# Design review: a minibinder against a Lentisphaeria DUF2190 protein

The target was a DUF2190 domain-containing protein from Lentisphaeria, and the sequence used may be a single domain of it. The binding site consisted mostly of loops, with a few strand residues and a short helical stretch near the C-terminus.

Target sequence: MQARYIQRGESIDFLPDRDIAAGEIVIRNGLIGVARIPVKKGTLGSLALSGVFDVTKPVRCAFSVGAAVYWDTVRQSAVTSGEVLLGLAAESSKLNDSHVRVILNSGGITINNNEATLNWQTIN

Starting design, a three-helix minibinder of 66 residues: SIDETVRGQMIQLANQYGVRSIAELEELYKEKADTIPNELADDPADKAELRAAVDKYYEKFRAALA

A model of the two together, with the target as the first chain:
């Protein structure tokens, strides 16, 4: 048997090496999840890997619906670019909003198959 | 910031639409120049600042295609 069904994968068990707060974004290498309830260090907890979450963001930072939402682990807020992709914005979030509604672990790989493609990331 | 917001949005859209030419960039700009400010702000001053940032990044993208 090459694969056996274990569970839906909407949440996974995890054993934290520190206390985890309710609503905390937990990053395990490339795996990103949210602890919906607090988990004590060394206790088996649950980490949500999907769902729509309101994520804190700074003022004067905004997202169109479908925009990629990244997480800044230092500032602990949503940002418009970065290395930790949370997912896509489920709704627009305006400059003065305090949160952005994110579809956790959504967002595809952008594949550019064109030979003359510019790297837009270099424009400042 | 507004500048970072618009830069990020313009980059994502250019990648998503596969923009490779000034003509394609102009079509993207035509569609998004008013949409972005109206979607992301209610205050007219913020809308104007967003629009200015869209215009700025449009010109930078255009120069990169030239």
């Amino acid at each position: 048997m090459q694969a056996r069904y274990i569970q839906r994968g909407e949440s996974i068990d995890f054993l934290p090496d520190r206390d985890i707060a309710a609503g905390e974004i937990v990053i395990r290498n490339g795996l990103i999840g949210v602890a919906r309830i607090p988990v004590k260090k060394g206790t088996l907890g649950s980490l949500a890997l999907s769902g729509v979450f309101d994520v804190t963001k700074p003022v004067r930072c905004a997202f169109s619906v479908g925009a990629a939402v990244y997480w800044d682990t230092v500032r602990q807020s949503a940002v418009t670019s970065g290395e930790v992709l949370l997912g896509l914005a489920a709704e627009s979030s305006k400059l003065n909003d305090s949160h952005v509604r994110v579809i956790l672990n959504s967002g595809g790989i952008t594949i550019n198959n064109n030979e003359a493609t510019l790297n837009w990331q270099t424009i400042n | 910031s507004i500048d970072e917001t618009v830069r990020g949005q313009m980059i994502q859209l250019a990648n998503q639409y596969g923009v490779r030419s000034i003509a394609e960039l102009e079509e993207l700009y035509k569609e998004k120049a008013d949409t972005i400010p109206n979607e992301l702000a209610d205050d007219p001053a913020d809308k104007a600042e967003l629009r200015a940032a869209v215009d700025k990044y449009y010109e930078k993208f255009r120069a990169a295609l030239a």

Every structure and binding outcome here was computed, and none was measured by experiment. Each mutant was made from the best design so far and compared with it, and mutations were carried forward only where stated. Residues belong to the binder unless identified as the target's.

## 1. p.Glu4Leu + p.Ile11Tyr + p.Asn15Leu

In helix 1, Ile11 rested against target Trp120 and Gln121, Asn15 grazed the same pair, and Glu4 grazed target Thr80. The mutant was predicted to bind worse than the starting design. It had no reliable placement on the target. Tyrosine may have been too bulky beside the tryptophan, though the mutations could not be separated.

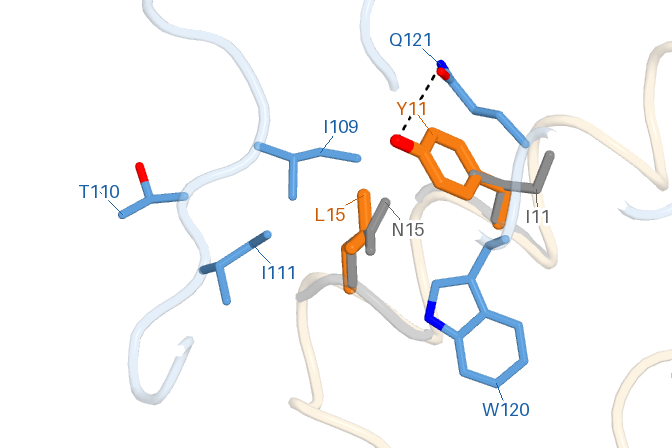
p.Ile11Tyr + p.Asn15Leu near target Ile111, Trp120 and Gln121, with old side chains gray, new ones orange and target residues blue. Here and below, any dashes link polar atoms that lie close in one sampled model; the discussion ignores those that don't recur across predictions.

## 2. p.Thr5Asp + p.Gln12Asn + p.Arg20Thr

Helix 1 hydrogen-bonded to the target backbone, Thr5 at target Ala62 and Gln12 at target Gly66 and Ala68. Loop residue Arg20 had no lasting contact. This combination scored far below the starting design. Its binding mode was unresolved, but disturbing both backbone anchors was a plausible cause.

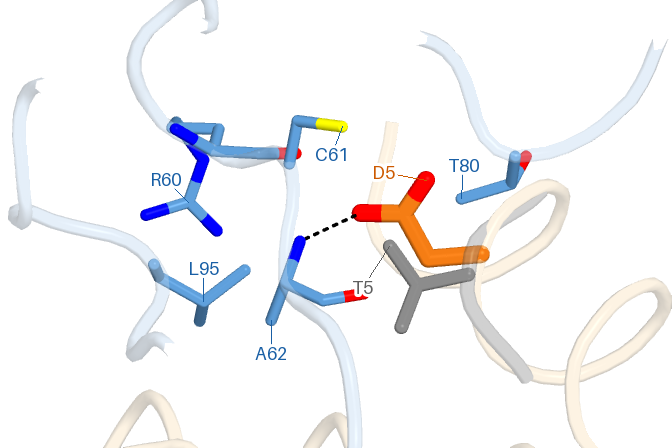
p.Thr5Asp beside target Arg60, Cys61 and Ala62.

## 3. p.Asp46Ser + p.Phe61Met

In helix 3, Asp46 formed a salt bridge with target Arg60 and touched target Leu95, while Phe61 lay against target Trp120 and Ile123. The pair of mutations was computed to be unfavorable. No dependable complex emerged. Losing either the charge pairing or the flat aromatic surface could have been responsible.

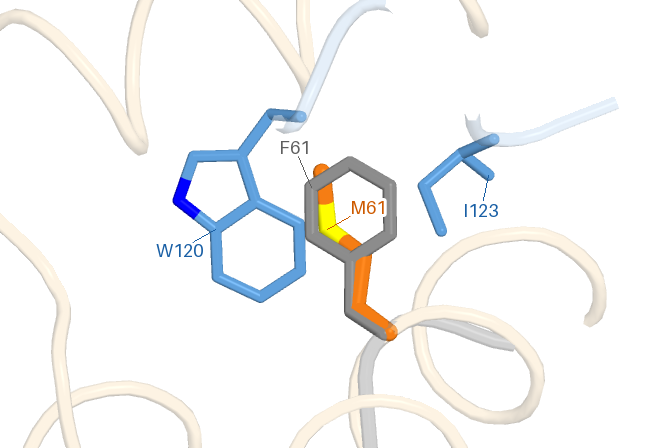
p.Phe61Met with target Trp120 and Ile123.

## 4. p.Glu39Ile + p.Ala41Lys

Glu39, in helix 2, hydrogen-bonded to target Ser64 and the backbone of target Val65, and also touched target Ser92. Loop residue Ala41 skimmed target Lys94 and Leu95. By the model, this mutant was much less likely to bind. Its placement was uncertain. Isoleucine's side chain cannot hydrogen-bond, and the added lysine may have repelled target Lys94.

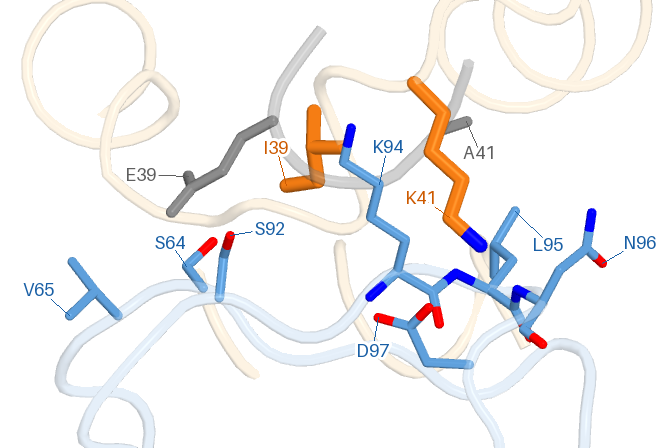
p.Glu39Ile + p.Ala41Lys, laid onto the earlier design's pose, near target Ser64, Val65 and Lys94.

## 5. p.Glu4Tyr + p.Glu39Pro

Glu4 lay at the fringe by target Thr80, whereas Glu39 bonded to target Ser64 and Val65. Replacing both was predicted to be very harmful. The model settled on no clear pose. Proline would remove those hydrogen bonds and might also distort helix 2.

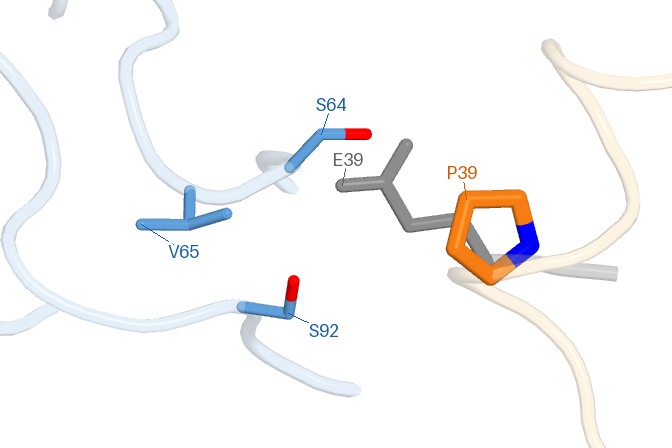
p.Glu39Pro beside target Ser64, Val65 and Ser92.

## 6. p.Gln12Asn + p.Gly18Ala + p.Ala64Lys

Gln12 bonded to the backbone of target Gly66 and Ala68, loop residue Gly18 had no stable contact, and Ala64 in helix 3 grazed target Leu118, Trp120 and Ile123. The mutant scored about level with the starting design.

Asn12 touched target Ala67 but lost its hydrogen bonds. Lys64 lay along target Trp120 and Ile123 and bonded to the backbone of target Asn119. Elsewhere, Arg20 met target Ala116, and Arg7 lost its bond to target Asn124. Gains and losses may have cancelled.

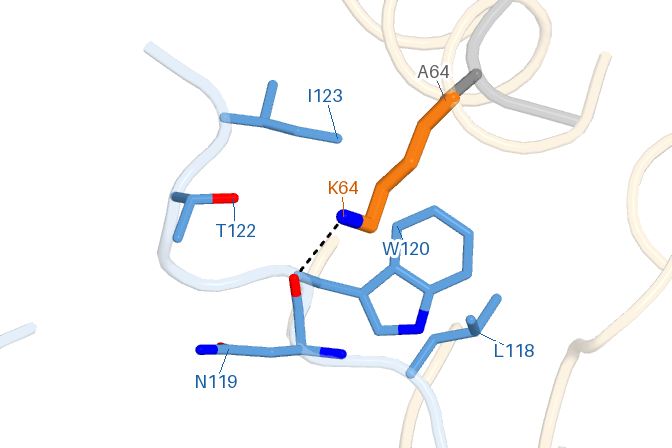
p.Ala64Lys among target Asn119, Trp120 and Ile123.

## 7. p.Glu4Tyr + p.Glu39Gln + p.Lys60Ser

Lys60, in helix 3, lay against target Ile123 and Asn124 and bonded to the latter's backbone. Glu39 engaged target Ser64 and Val65, and Glu4 skimmed target Thr80. Predicted binding was worse, and no trustworthy pose was found. Glutamine can still hydrogen-bond, so the cost may have come from the lost charge, serine's short reach or the new tyrosine.

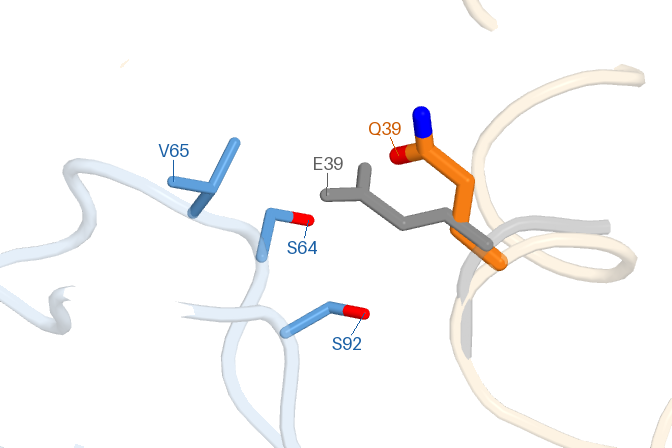
p.Glu39Gln with target Ser64, Val65 and Ser92.

## 8. p.Ile2Gln + p.Leu50Phe

Ile2 in helix 1 and Leu50 in helix 3 both met target Leu95, and Ile2 also touched and backbone-bonded to target Arg60. The mutations were computed to be strongly unfavorable. The complex was poorly defined. A polar glutamine and a larger ring could each have spoiled the hydrophobic fit around target Leu95.

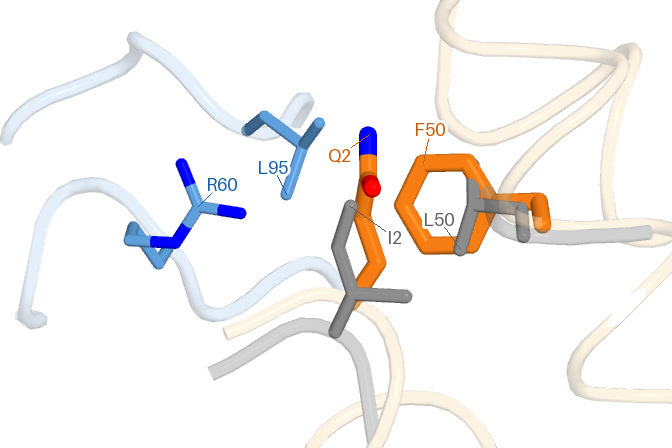
p.Ile2Gln + p.Leu50Phe near target Arg60 and Leu95.

## 9. p.Arg7Val + p.Ala41Tyr + p.Lys60Gln

Arg7, in helix 1, hydrogen-bonded to target Asn124 and the backbone of target Gln121 and Ile123. Lys60 held the same tail, and Ala41 grazed target Lys94 and Leu95. The mutant was predicted to bind far worse and could not be placed reliably. Valine cannot replace arginine's hydrogen bonds, so the hold on the target's C-terminus probably suffered.

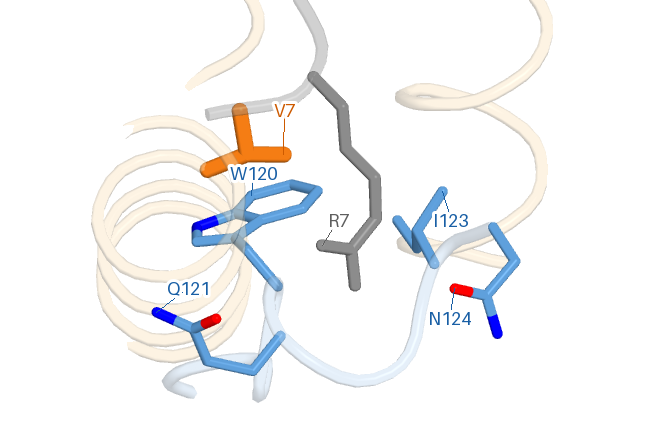
p.Arg7Val, laid onto the earlier design's pose, with target Gln121, Ile123 and Asn124.

## 10. p.Ile11Val + p.Ala64Leu

Ile11 sat against target Trp120 and Gln121, and Ala64 only brushed the target's tail. These mutations were predicted to be harmless, with no real gain. Val11 kept both contacts, and Leu64 reached target Trp120 and Ile123. This patch apparently tolerated modest changes in aliphatic size.

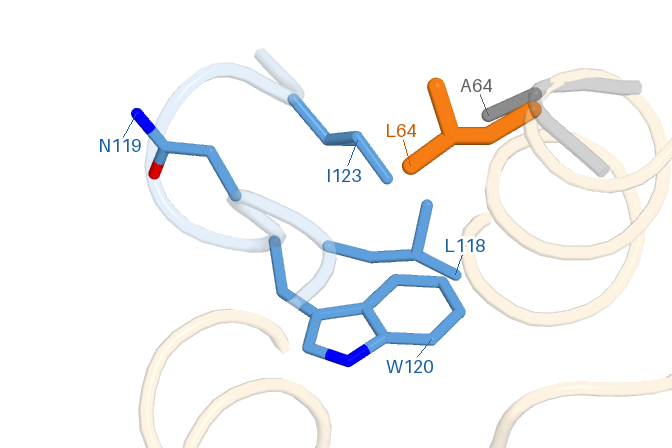
p.Ala64Leu near target Leu118, Trp120 and Ile123.

## 11. p.Thr5Asp + p.Gln12Asn

Thr5 bonded to target Ala62 and Gln12 to target Gly66 and Ala68, as before mutant 2, but this time Arg20 was unchanged. The pair scored far below the starting design, again without a dependable pose. Since Asn12 was tolerated in mutant 6, suspicion fell on Asp5, whose charge would be costly to bury against target Ala62.

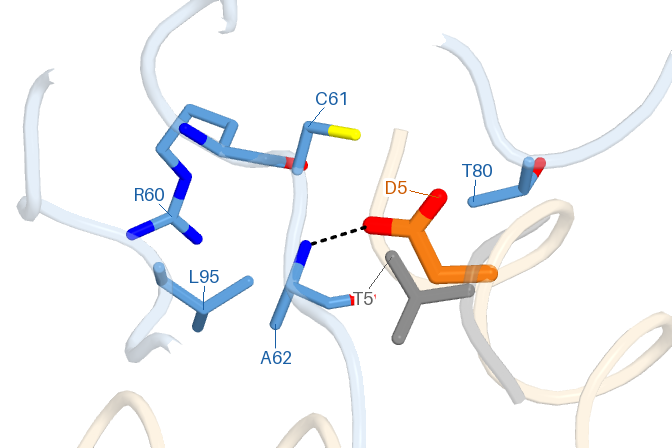
p.Thr5Asp with target Arg60, Ala62 and Leu95.

## 12. p.Gly8Ala + p.Ala14Leu

In helix 1, Gly8 had no persistent contact and Ala14 touched target Trp120. The mutant was predicted to bind better and became the best design so far, carrying both mutations forward.

Ala8 now met target Thr80 and Leu14 stayed against target Trp120, although Tyr57 lost its packing against target Ile123. Alanine favors a helix more than glycine does, and leucine can cover more of an indole ring, so either could have contributed.

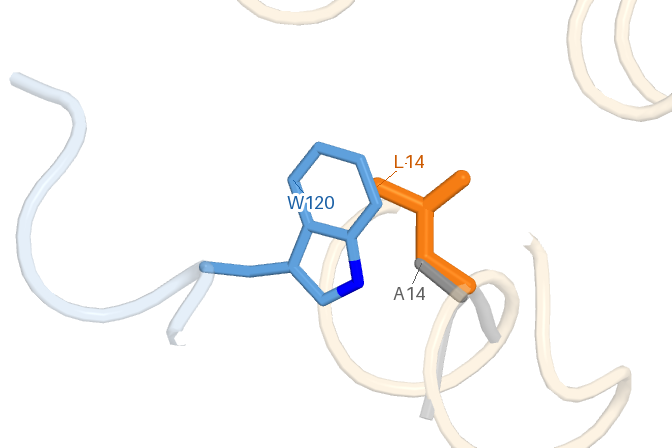
p.Ala14Leu beside target Trp120.

## 13. p.Glu4Asp + p.Glu39Met

Glu4 still grazed target Thr80, and Glu39 still bonded to target Ser64 and Val65. This mutant scored below the best design so far. Asp4 remained marginal, and Met39 touched target Ser64 without hydrogen bonds. Gln12 also lost its bond to target Ala68. New contacts from Leu40 to target Ser64 and Tyr57 to target Asn124 apparently did not repay the polar losses.

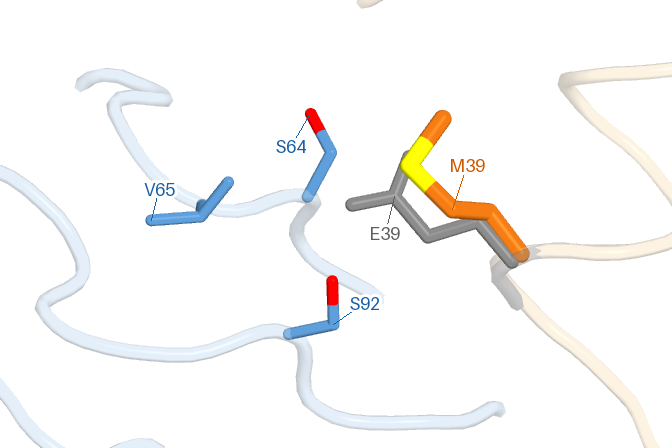
p.Glu39Met near target Ser64, Val65 and Ser92.

## 14. p.Gln9Asn + p.Glu39Asp

Gln9 in helix 1 and Glu39 both hydrogen-bonded to target Ser64, and each was shortened by one carbon. By the model, the mutant was less likely to bind. Asn9 kept its bond, but Asp39 only skimmed target Ser92 and Lys94. The likely cost was the reach lost at position 39, with nothing gained in return.

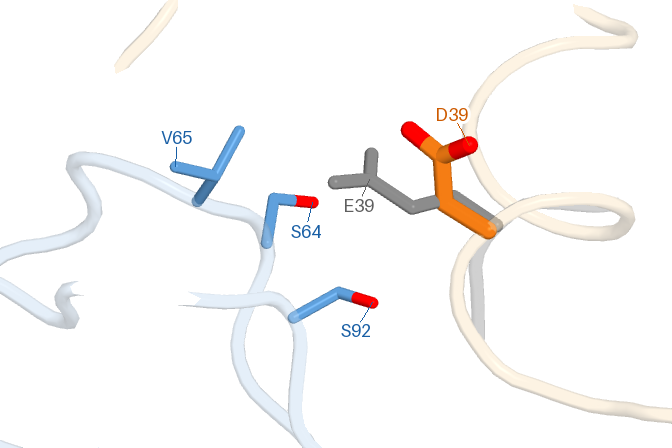
p.Glu39Asp with target Ser64, Val65 and Ser92.

## 15. p.Leu14Ser + p.Asn15His + p.Glu49His

Leu14 rested on target Trp120, Asn15 grazed it, and Glu49 in helix 3 formed a salt bridge with target Arg60. The combination was predicted to be harmful. Ser14 still touched the tryptophan and His15 met target Ile111 and Trp120, but the salt bridge vanished, as did the packing of Ile2 against target Arg60. Those losses and serine's smaller surface probably outweighed the gain.

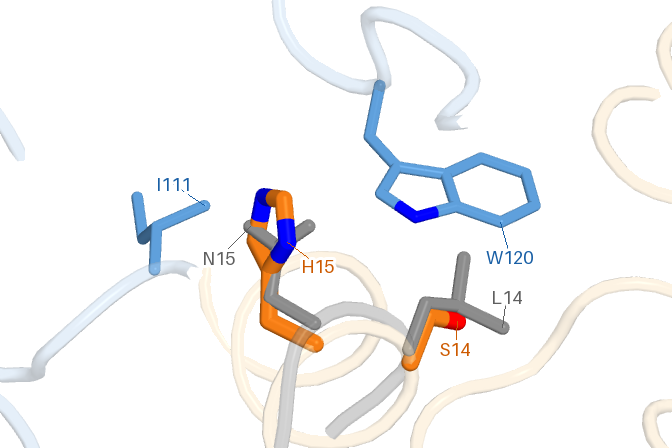
p.Leu14Ser + p.Asn15His beside target Ile111 and Trp120.

## 16. p.Thr5Val + p.Gln9Asn + p.Gln12Ser

Along helix 1, Thr5 bonded to target Ala62, Gln9 to target Ser64, and Gln12 to target Gly66 and Ala68. Together the mutations were computed to be favorable, and all three were carried forward.

Val5 touched target Ala62 without a hydrogen bond. Asn9 bonded to the backbone of target Ala62 and Ser64 and met target Phe63. Ser12 retained target Ala67 and Ala68 as partners, while Gln16 took over the bond to target Gly66. Ser1, Ile2 and Glu49 lost their polar links to target Arg60. The shorter side chains may have fitted the helix more snugly along the target backbone.

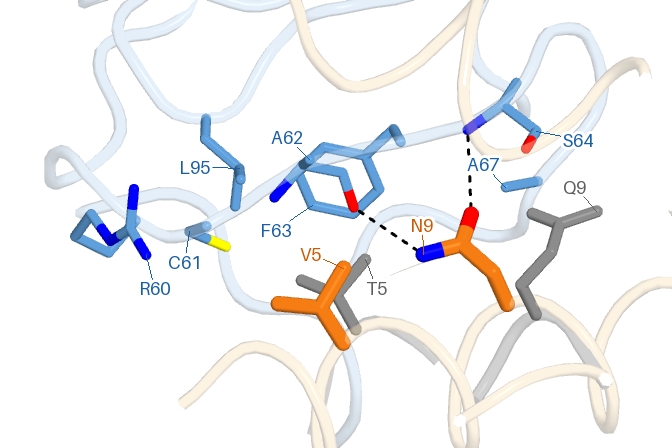
p.Thr5Val + p.Gln9Asn along target Ala62, Phe63 and Ser64.

## 17. p.Gly18Ile + p.Glu39His + p.Tyr57Thr

Gly18 grazed target Ile111, Tyr57 in helix 3 brushed target Ile123 and Asn124, and Glu39 bonded to target Ser64 and Val65. The mutant scored far below the best design so far. Without a reliable pose, contacts could not explain this. Lost glutamate bonds or a disturbed binder fold were both possible.

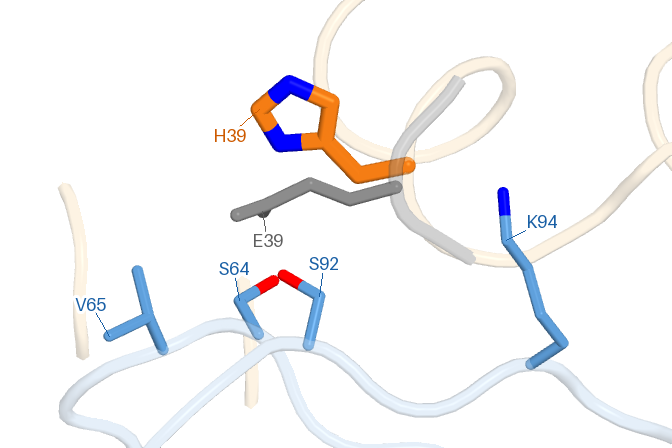
p.Glu39His near target Ser64, Val65, Ser92 and Lys94.

## 18. p.Ile36Phe + p.Glu39Asp

In helix 2, Ile36 scarcely reached target Ser64, while Glu39 bonded to it and to target Val65. The pair was predicted to be helpful, and both mutations were kept.

Phe36 lay against target Ser64, and Asp39 again only skimmed target Ser92 and Lys94. Leu13 gained contact with target Gly66 as Gln16 lost its bond there, and Val19 left target Trp120. Given mutant 14, the ring plausibly compensated for the shortened acid, though it was never tested alone.

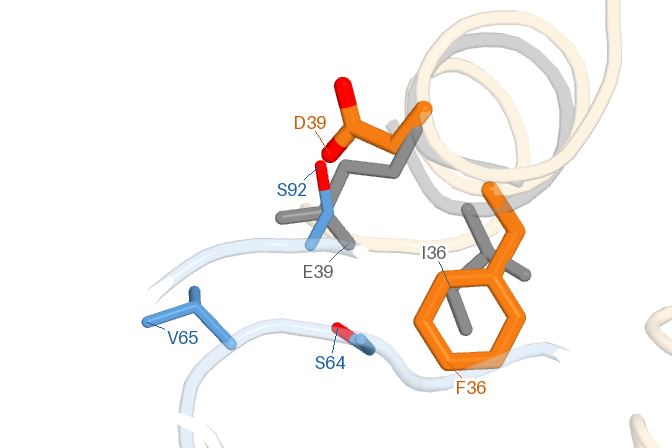
p.Ile36Phe + p.Glu39Asp with target Ser64, Val65 and Ser92.

## 19. p.Gly18Trp + p.Leu40Glu + p.Phe61Leu

Leu40, in helix 2, nestled against target Ala62, Phe63 and Ser64 and shared a backbone hydrogen bond with target Leu95. Phe61 met target Trp120 and Ile123, and Gly18 had no steady partner. The mutant was predicted to bind much worse, with no well-defined complex. Burying a charge at position 40 was a likely cause, but the other mutations may have contributed.

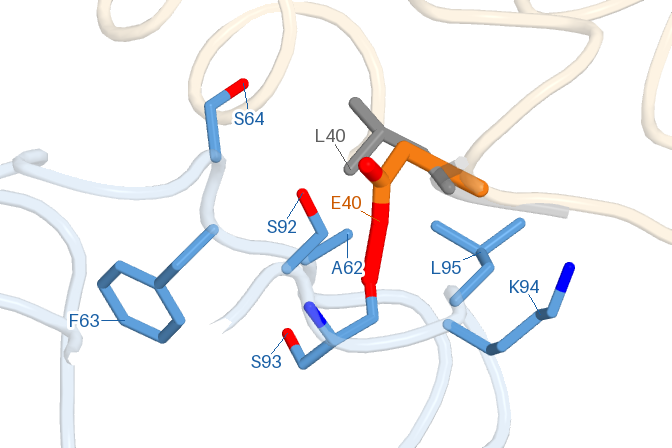
p.Leu40Glu among target Ala62, Phe63, Ser64 and Leu95.

## The final design and what the target wants

Mutant 18 was the best overall and was predicted to bind far better than the starting design, with a confidently modelled interface. It carried p.Thr5Val + p.Gly8Ala + p.Gln9Asn + p.Gln12Ser + p.Ala14Leu + p.Ile36Phe + p.Glu39Asp.

Final sequence: SIDEVVRANMISLLNQYGVRSIAELEELYKEKADTFPNDLADDPADKAELRAAVDKYYEKFRAALA

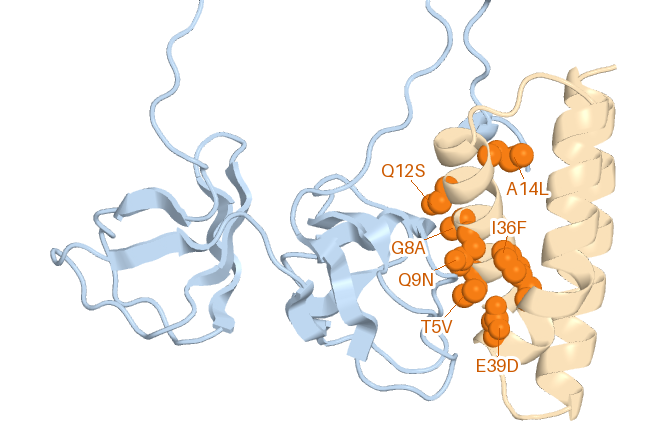
The whole final complex, with the target pale blue, the binder pale orange and side chains that differ from the start as orange spheres.

Along target Ala62 to Ala68, the predictions favored short, neutral hydrogen-bonding side chains at binder positions 9 and 12, flanked by nonpolar Val5, Leu13, Phe36 and Leu40, with Ala8 against target Thr80. Around target Trp120 and Ile123, they favored hydrophobic cover from positions 11, 14, 61 and 65, while the long side chains of Arg7 and Lys60 bonded to the tail. Ile2 covered target Leu95, and the acids Asp42 and Asp46 paired with target Lys94 and Arg60, respectively.

The predictions disfavored mutants that put an acid at position 5 or 40, made position 2 or 14 polar, or removed Arg7, Asp46, Lys60 or Phe61. Replacing Glu39 scored well only when aspartate came with Phe36. Because every mutant combined mutations, these preferences were better supported as combinations than as single changes.